# A nanobody against an N-acetyltransferase domain-containing protein

Our target is an N-acetyltransferase domain-containing protein.

Target sequence: MVRLERLRPDHADALLAFERENRAYFARTVPDRGDTFFTPDGFAARLRSLLTEQGLGVCHFHVLIDDEDRLIGRVNLMDVEDGSAELGYRVGESAAGKGVATAAVGAMCELAARAYGLSALTAITTLDNLASRTVLERNAFTPTGELTVDSRPGIAYRRAL

Starting nanobody: EVQLVESGGGLVQAGGSLRLSCAASGFPVHRHPMGWYRQAPGKQRVVVASISTNGLKLYANSVKGRFTISRDNAKNTVYLQMNSLKPEDTAVYYCARQLRAWSPEAASWGQGTQVTVSS

Folding the sequences together gives this model.
Amino acid sequence: MVRLERLRPDHADALLAFERENRAYFARTVPDRGDTFFTPDGFAARLRSLLTEQGLGVCHFHVLIDDEDRLIGRVNLMDVEDGSAELGYRVGESAAGKGVATAAVGAMCELAARAYGLSALTAITTLDNLASRTVLERNAFTPTGELTVDSRPGIAYRRAL
Amino acid sequence: EVQLVESGGGLVQAGGSLRLSCAASGFPVHRHPMGWYRQAPGKQRVVVASISTNGLKLYANSVKGRFTISRDNAKNTVYLQMNSLKPEDTAVYYCARQLRAWSPEAASWGQGTQVTVSS
Repeated sequence: MVRLERLRPDHADALLAFERENRAYFARTVPDRGDTFFTPDGFAARLRSLLTEQGLGVCHFHVLIDDEDRLIGRVNLMDVEDGSAELGYRVGESAAGKGVATAAVGAMCELAARAYGLSALTAITTLDNLASRTVLERNAFTPTGELTVDSRPGIAYRRAL
Repeated sequence: EVQLVESGGGLVQAGGSLRLSCAASGFPVHRHPMGWYRQAPGKQRVVVASISTNGLKLYANSVKGRFTISRDNAKNTVYLQMNSLKPEDTAVYYCARQLRAWSPEAASWGQGTQVTVSS
């Protein structure tokens, strides 16, 4: 079982360790965040920025915690405006292929409607990211069109809440 | 007061290039998704390029490999580099502050700049 926790300052050590552990894995599908992000000072600065944005209500950031209290992912809502937000998530390699991402996105959709009062979520991924597309479609996101993401074929999704 | 002012449009032969600029005031361009839209005669305004707050660049497939969106945070300006232009790229191009990256709708619009591509 997995749960979402709103991002807090005391997540810092576990979140940095998670990002370091999964750096190569995530770089397979998204651009690497760069060496500075993974330093203690660089990460601390990024975390402070995220907490500030969250406090202003423009984003809602969460960590994903398993039943052994391990941080295994991130599930975020960005660009909150006009009752809508963009969903982003990542799940660590050790939890991949176990239905964790599908459950996490489902929990985020419920939280977005109930706690944050949102009426819709959007998401964008590459066409060849079959895992992400499956997760989104299992959570009732539907395609809204194809596009190019940086230089790769991509697809946009939307879900009404 | 939010303002968006496009420049760099004009007449160009097919195969040519143009660089559009969008000078923004009243908000920082790096803290909002920004987009370029175009409206051809008799058609709806459609998004052709978008840049998210975290720098992800998004394009309509019809402009893939030919158009590049970028921003200069120090100048508070968004750019659209348009290469290998085709007659079907003829349109009024609008800069916009978007509600979300790749949104068909925007919170604020510029007045537009005409791009005409002759064969």

Every structure and binding outcome here is computed, and none is measured.

## CDR1 and CDR2 around target D79

We begin with P33Y, numbering residues sequentially along each chain. Binder P33, in CDR1, rests against target D79. If we introduce P33Y, what we see is much looser predicted binding. The mutant has no reliable placement on the target, so we can only infer that tyrosine fits poorly where the compact proline sits. The starting design remains the parent, our name for the best design so far.

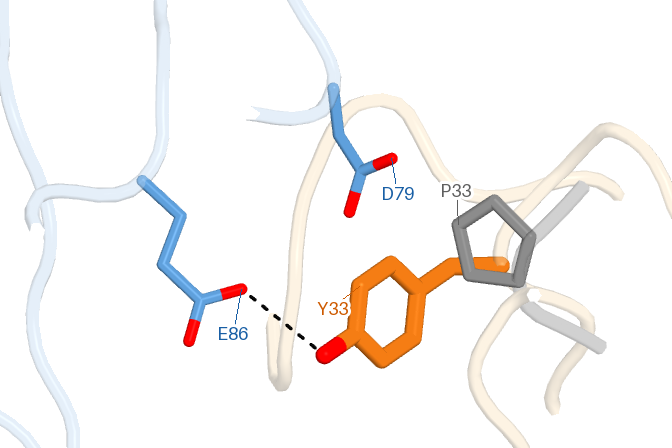
P33Y near target D79 and E86, with the old side chain gray, the new one orange and target residues blue. In every panel, a dashed line is a polar contact in that particular model; the text follows the consensus of the predictions, so the two can differ.

Next comes T53R, in CDR2, where the threonine just grazes the same D79. If T53R is made, the nanobody is predicted to bind the target far better. The arginine forms salt bridges with target E53 and D79, probably because it supplies both the reach and the positive charge that threonine lacks. This mutant becomes the parent.

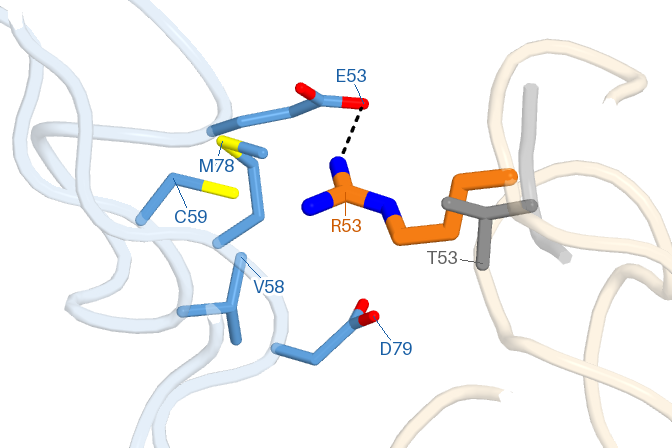
T53R with target E53, V58, C59, M78 and D79.

R53K puts lysine in place of the arginine that bridges target E53 and D79. Taken alone, this mutant may well bind less tightly than the parent, according to the prediction. Lysine pairs only with D79. Elsewhere, binder P33 loses its packing against D79, and binder L58 against target I124. Charge alone seems insufficient, with arginine's broad guanidinium group better able to span the acids. We keep R53.

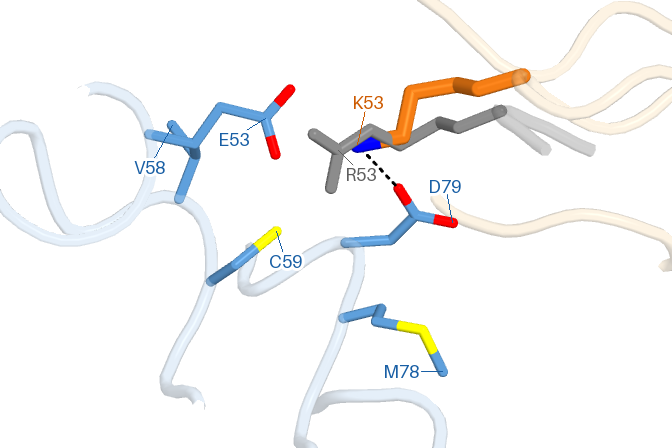
R53K with target E53, V58, C59, M78 and D79.

## CDR3 beside target E86 and E81

Now consider A101P, at a CDR3 alanine that lightly brushes target D79, E86 and I124. The computed call on A101P is worse binding. Proline does settle against E86, but it also restricts the backbone and removes an amide hydrogen, which may disturb the loop's shape. The alanine stays.

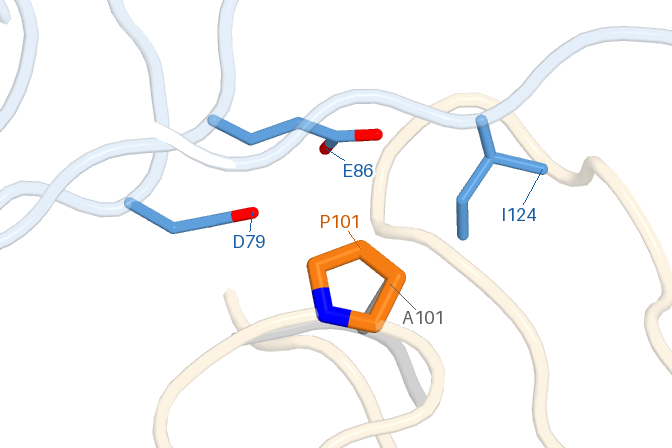
A101P with target D79, E86 and I124.

In the same loop, R97K replaces an arginine that makes a salt bridge with target E81. Placed in the parent, R97K leaves predicted binding about where it was. The lysine makes no lasting contact with the target, which suggests that this salt bridge contributes little overall. The parent retains R97.

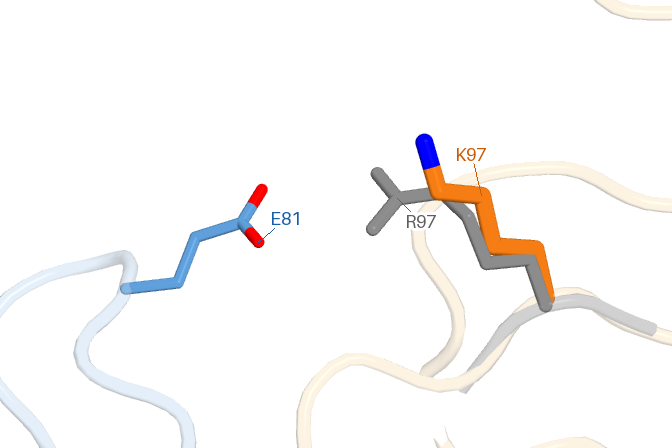
R97K beside target E81.

## CDR2 against target I124, L147 and V149

L58V takes us to a CDR2 leucine that lies against I124, L147 and V149, a hydrophobic patch on the target's strands. When L58V is introduced into the parent, predicted binding is greatly weakened. No dependable bound arrangement emerges. Valine is shorter and branches next to the backbone, so it may fail to fill the space that leucine occupies. We set it aside.

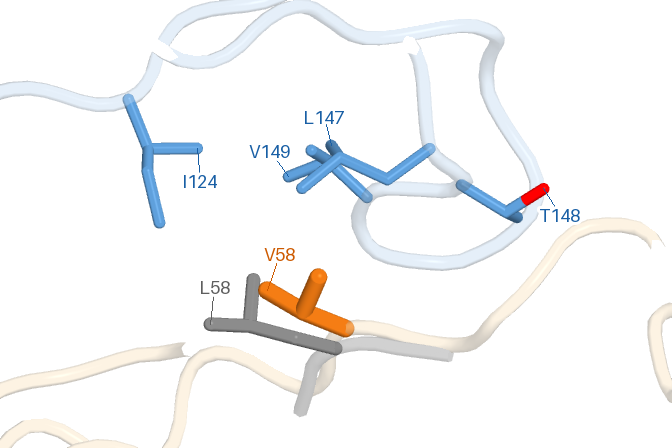
L58V with target I124, L147, T148 and V149.

L58T swaps that leucine for a small polar residue over the same patch. If we introduce L58T, we see far looser binding in the prediction, and the nanobody's placement is again uncertain. Threonine resembles valine in shape, and its hydroxyl would probably be costly to bury among nonpolar side chains. The parent is unchanged.

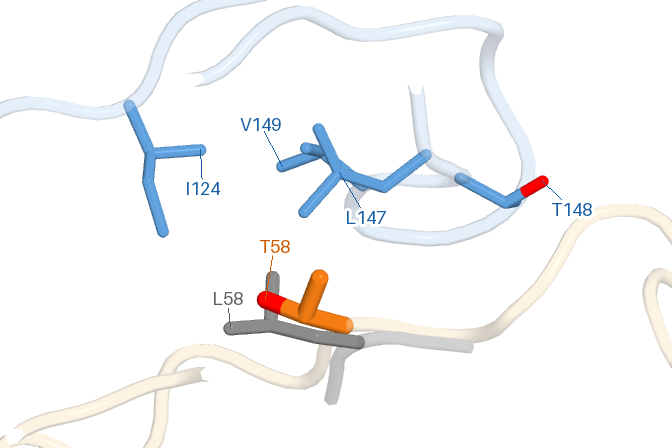
L58T with target I124, L147, T148 and V149.

L58I preserves the size and hydrophobicity of the leucine covering this patch, but moves its branch. If L58I is made, the nanobody is expected to bind the target far worse. There is no trustworthy complex to inspect, but the result suggests that shape matters here, since isoleucine, valine and threonine all branch at the beta carbon. We keep L58.

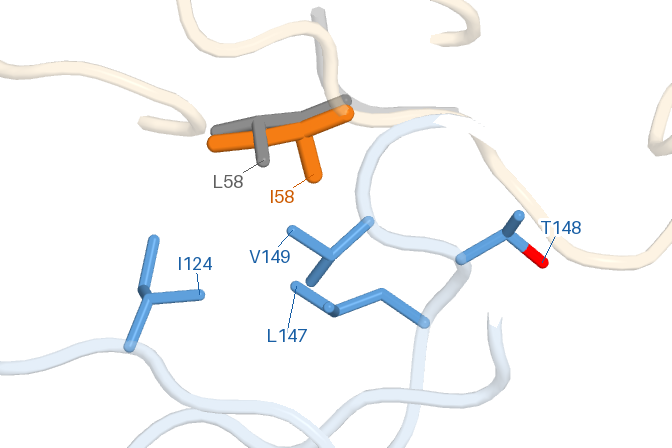
L58I with target I124, L147, T148 and V149.

## CDR1 facing target D79

P33K places a positive charge where the binder's proline touches the acidic target D79. On its own, this mutant may well bind far less tightly than the parent, the prediction tells us. Lysine both packs against D79 and forms a salt bridge with it, yet binder R100 loses its hydrogen bond to target S84. Accommodating the longer side chain may unsettle CDR3, so even a well-matched charge can carry a cost. Proline stays.

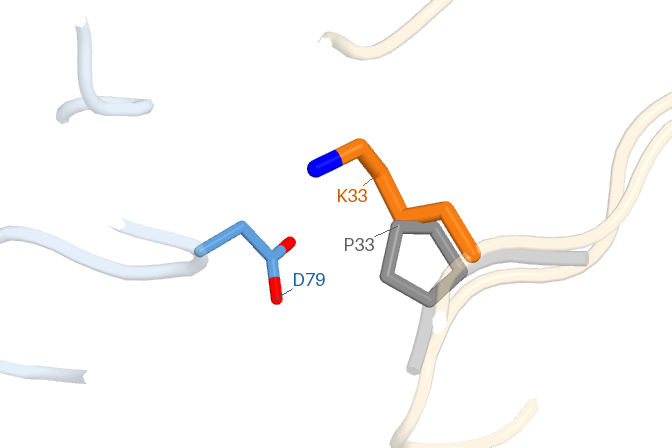
P33K beside target D79.

## CDR2 around target V149

L58Y offers an aromatic ring where leucine contacts target I124, L147 and V149. The computed call here is far worse binding. Tyrosine touches the same residues, but binder L56 leaves target V149 for target P31. The larger ring perhaps shifts how CDR2 sits, consistent with a site that suits leucine's particular shape. We stay with the parent.

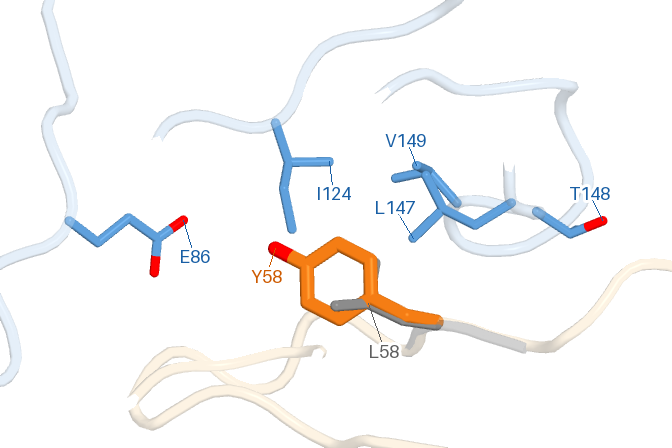
L58Y with target E86, I124, L147, T148 and V149.

L56Y changes that nearby leucine, which in the parent leans on target V149. Placed in the parent, it shifts predicted binding unfavorably. The tyrosine lies against target P31 instead, and that contact apparently does not make up for leaving V149. We retain L56.

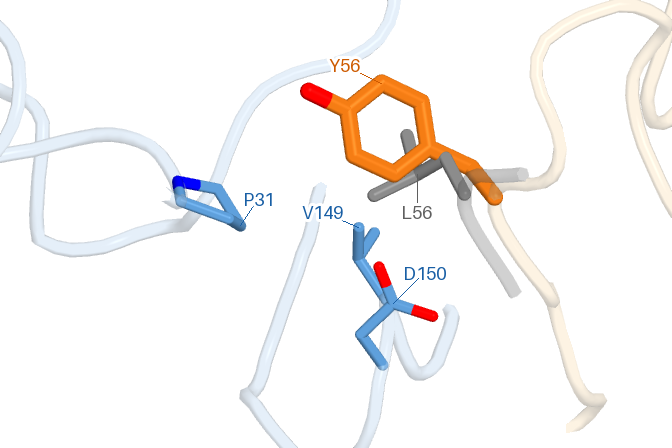
L56Y with target P31, V149 and D150.

## CDR3 along target S84 to E86

A101Y brings a large ring to the spot where alanine skims target D79, E86 and I124. When it is introduced into the parent, modelled binding is sharply weakened, and the complex cannot be placed with confidence. Light contact need not mean spare room. Together with the proline result, this suggests a need for a small residue with an ordinary backbone, and A101 remains.

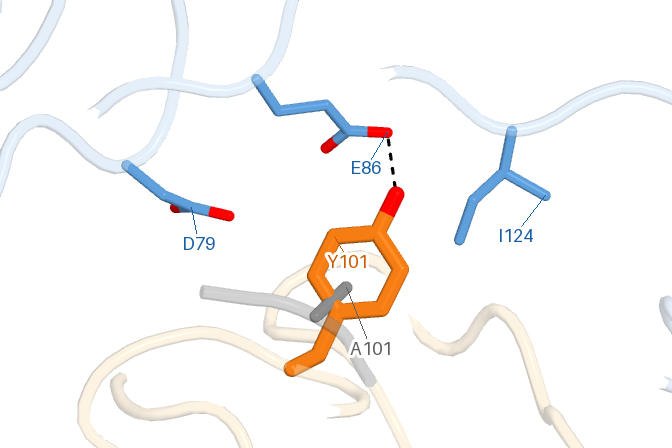
A101Y with target D79, E86 and I124.

Next door, R100S removes an arginine that hydrogen-bonds to target S84. If we introduce R100S, what we see is looser predicted binding. Serine makes only glancing contact with target T122. It is probably too short to reach S84, and it gives up a positive charge in an acidic neighborhood. We do not carry it forward.

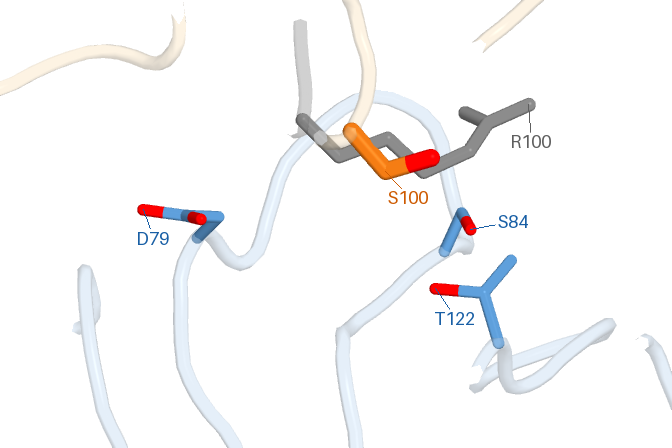
R100S with target D79, S84 and T122.

R100K exchanges the same S84-bonded arginine for another long, positive residue. If R100K is made, the nanobody is predicted to bind the target better. Lysine keeps a hydrogen bond to S84, bonds to the target backbone at D79, E81 and S84, and packs against D79, S84 and A85. Its compact ammonium group likely fits among backbone oxygens that the flat guanidinium cannot engage as well. The parent now carries T53R+R100K.

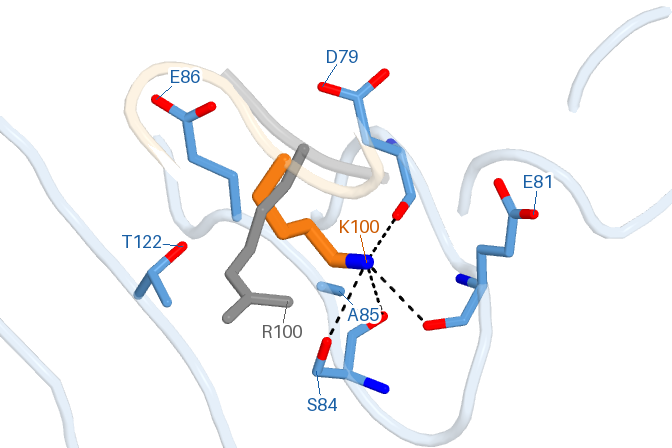
R100K with target D79, E81, S84, A85, E86 and T122.

## The loops around target D79 and R46

P33H puts an imidazole ring where the CDR1 proline meets target D79. Taken alone, this mutant may well bind much less tightly than the parent, by our prediction. Histidine contacts D79 and hydrogen-bonds to it. However, binder L58 loses its packing on target I124, binder R97 its salt bridge to target E81, and binder K100 its hydrogen bond to target S84. As with tyrosine and lysine, added bulk or the loss of proline's rigidity may disturb the wider fit. We keep P33.

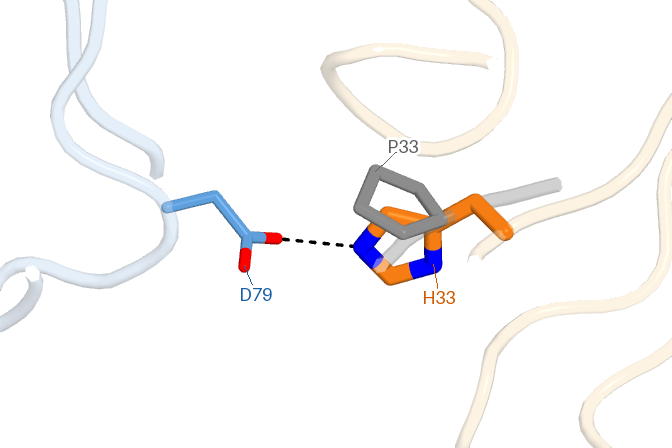
P33H beside target D79.

Q98A trims a CDR3 glutamine that has no persistent contact with the target. The computed call on Q98A is better binding. Alanine has no such contact either, so the contacts do not explain the gain, although an effect on loop shape is possible. Q98A joins the parent.

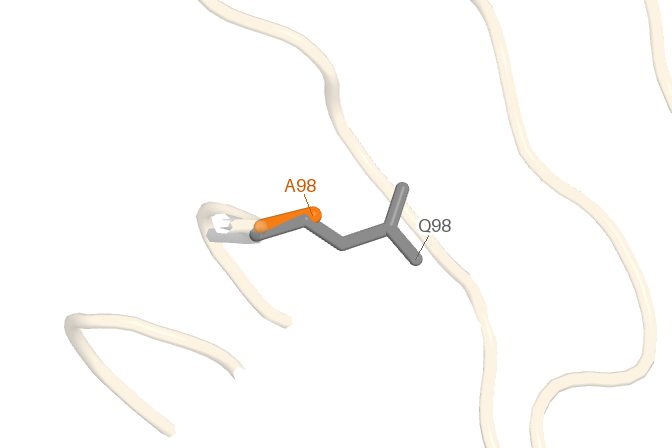
Q98A, with no target residue close enough to be drawn.

N54E adds a negative charge in CDR2, where asparagine only just reaches R46 on a target helix. Placed in the parent, it leaves predicted binding essentially where it was. The glutamate forms a salt bridge with R46, but the cost of drawing those charges away from water may cancel the benefit. We keep N54.

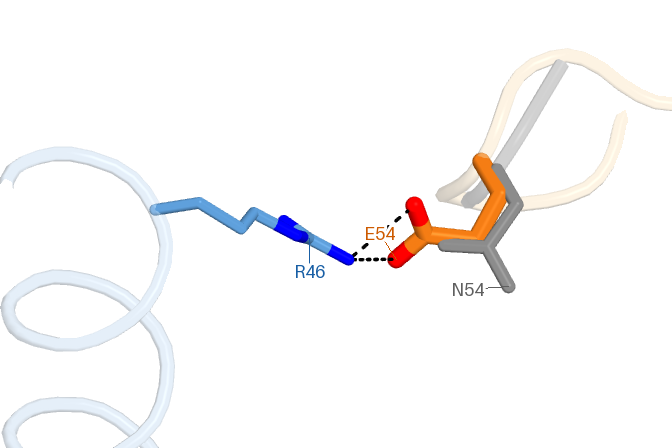
N54E beside target R46.

## The interface as a whole

The best design overall is T53R+Q98A+R100K. It is predicted to bind far better than the start, and its interface is modelled with confidence.

Final sequence: EVQLVESGGGLVQAGGSLRLSCAASGFPVHRHPMGWYRQAPGKQRVVVASISRNGLKLYANSVKGRFTISRDNAKNTVYLQMNSLKPEDTAVYYCARALKAWSPEAASWGQGTQVTVSS

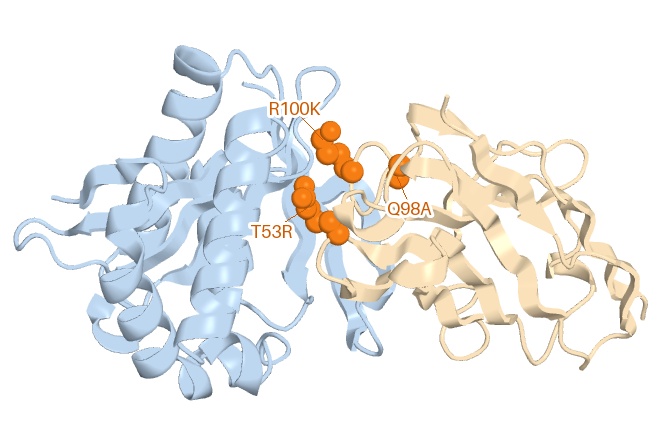
The whole final complex, with the target pale blue, the binder pale orange and the side chains that differ from the start as orange spheres.

So what does this target want from a binder? In its acidic region, the predictions favor positive side chains matched to each site: arginine at binder position 53 to span target E53 and D79, and lysine at 100 to meet the target backbone at D79, E81 and S84.

On the hydrophobic patch, they favor leucine at binder positions 56 and 58, with both touching target V149 and L58 also touching target L147. Alongside, binder K57 and Y59 make backbone hydrogen bonds to target D150 and T148, respectively, while binder N61, K64 and W102 add contacts around target L147 and T148. These supporting positions are not varied here, so their preferences remain open.

The predictions also favor proline at binder position 33 and alanine at 98 and 101. They argue against beta-branched residues at 58, tyrosine at 56 or 58, bulky replacements at 33, serine at 100, and proline or tyrosine at 101. They give us little reason to pursue a salt bridge for its own sake: gaining one at 54 or losing one at 97 hardly changes predicted binding, and the one gained at 33 comes with a much poorer prediction.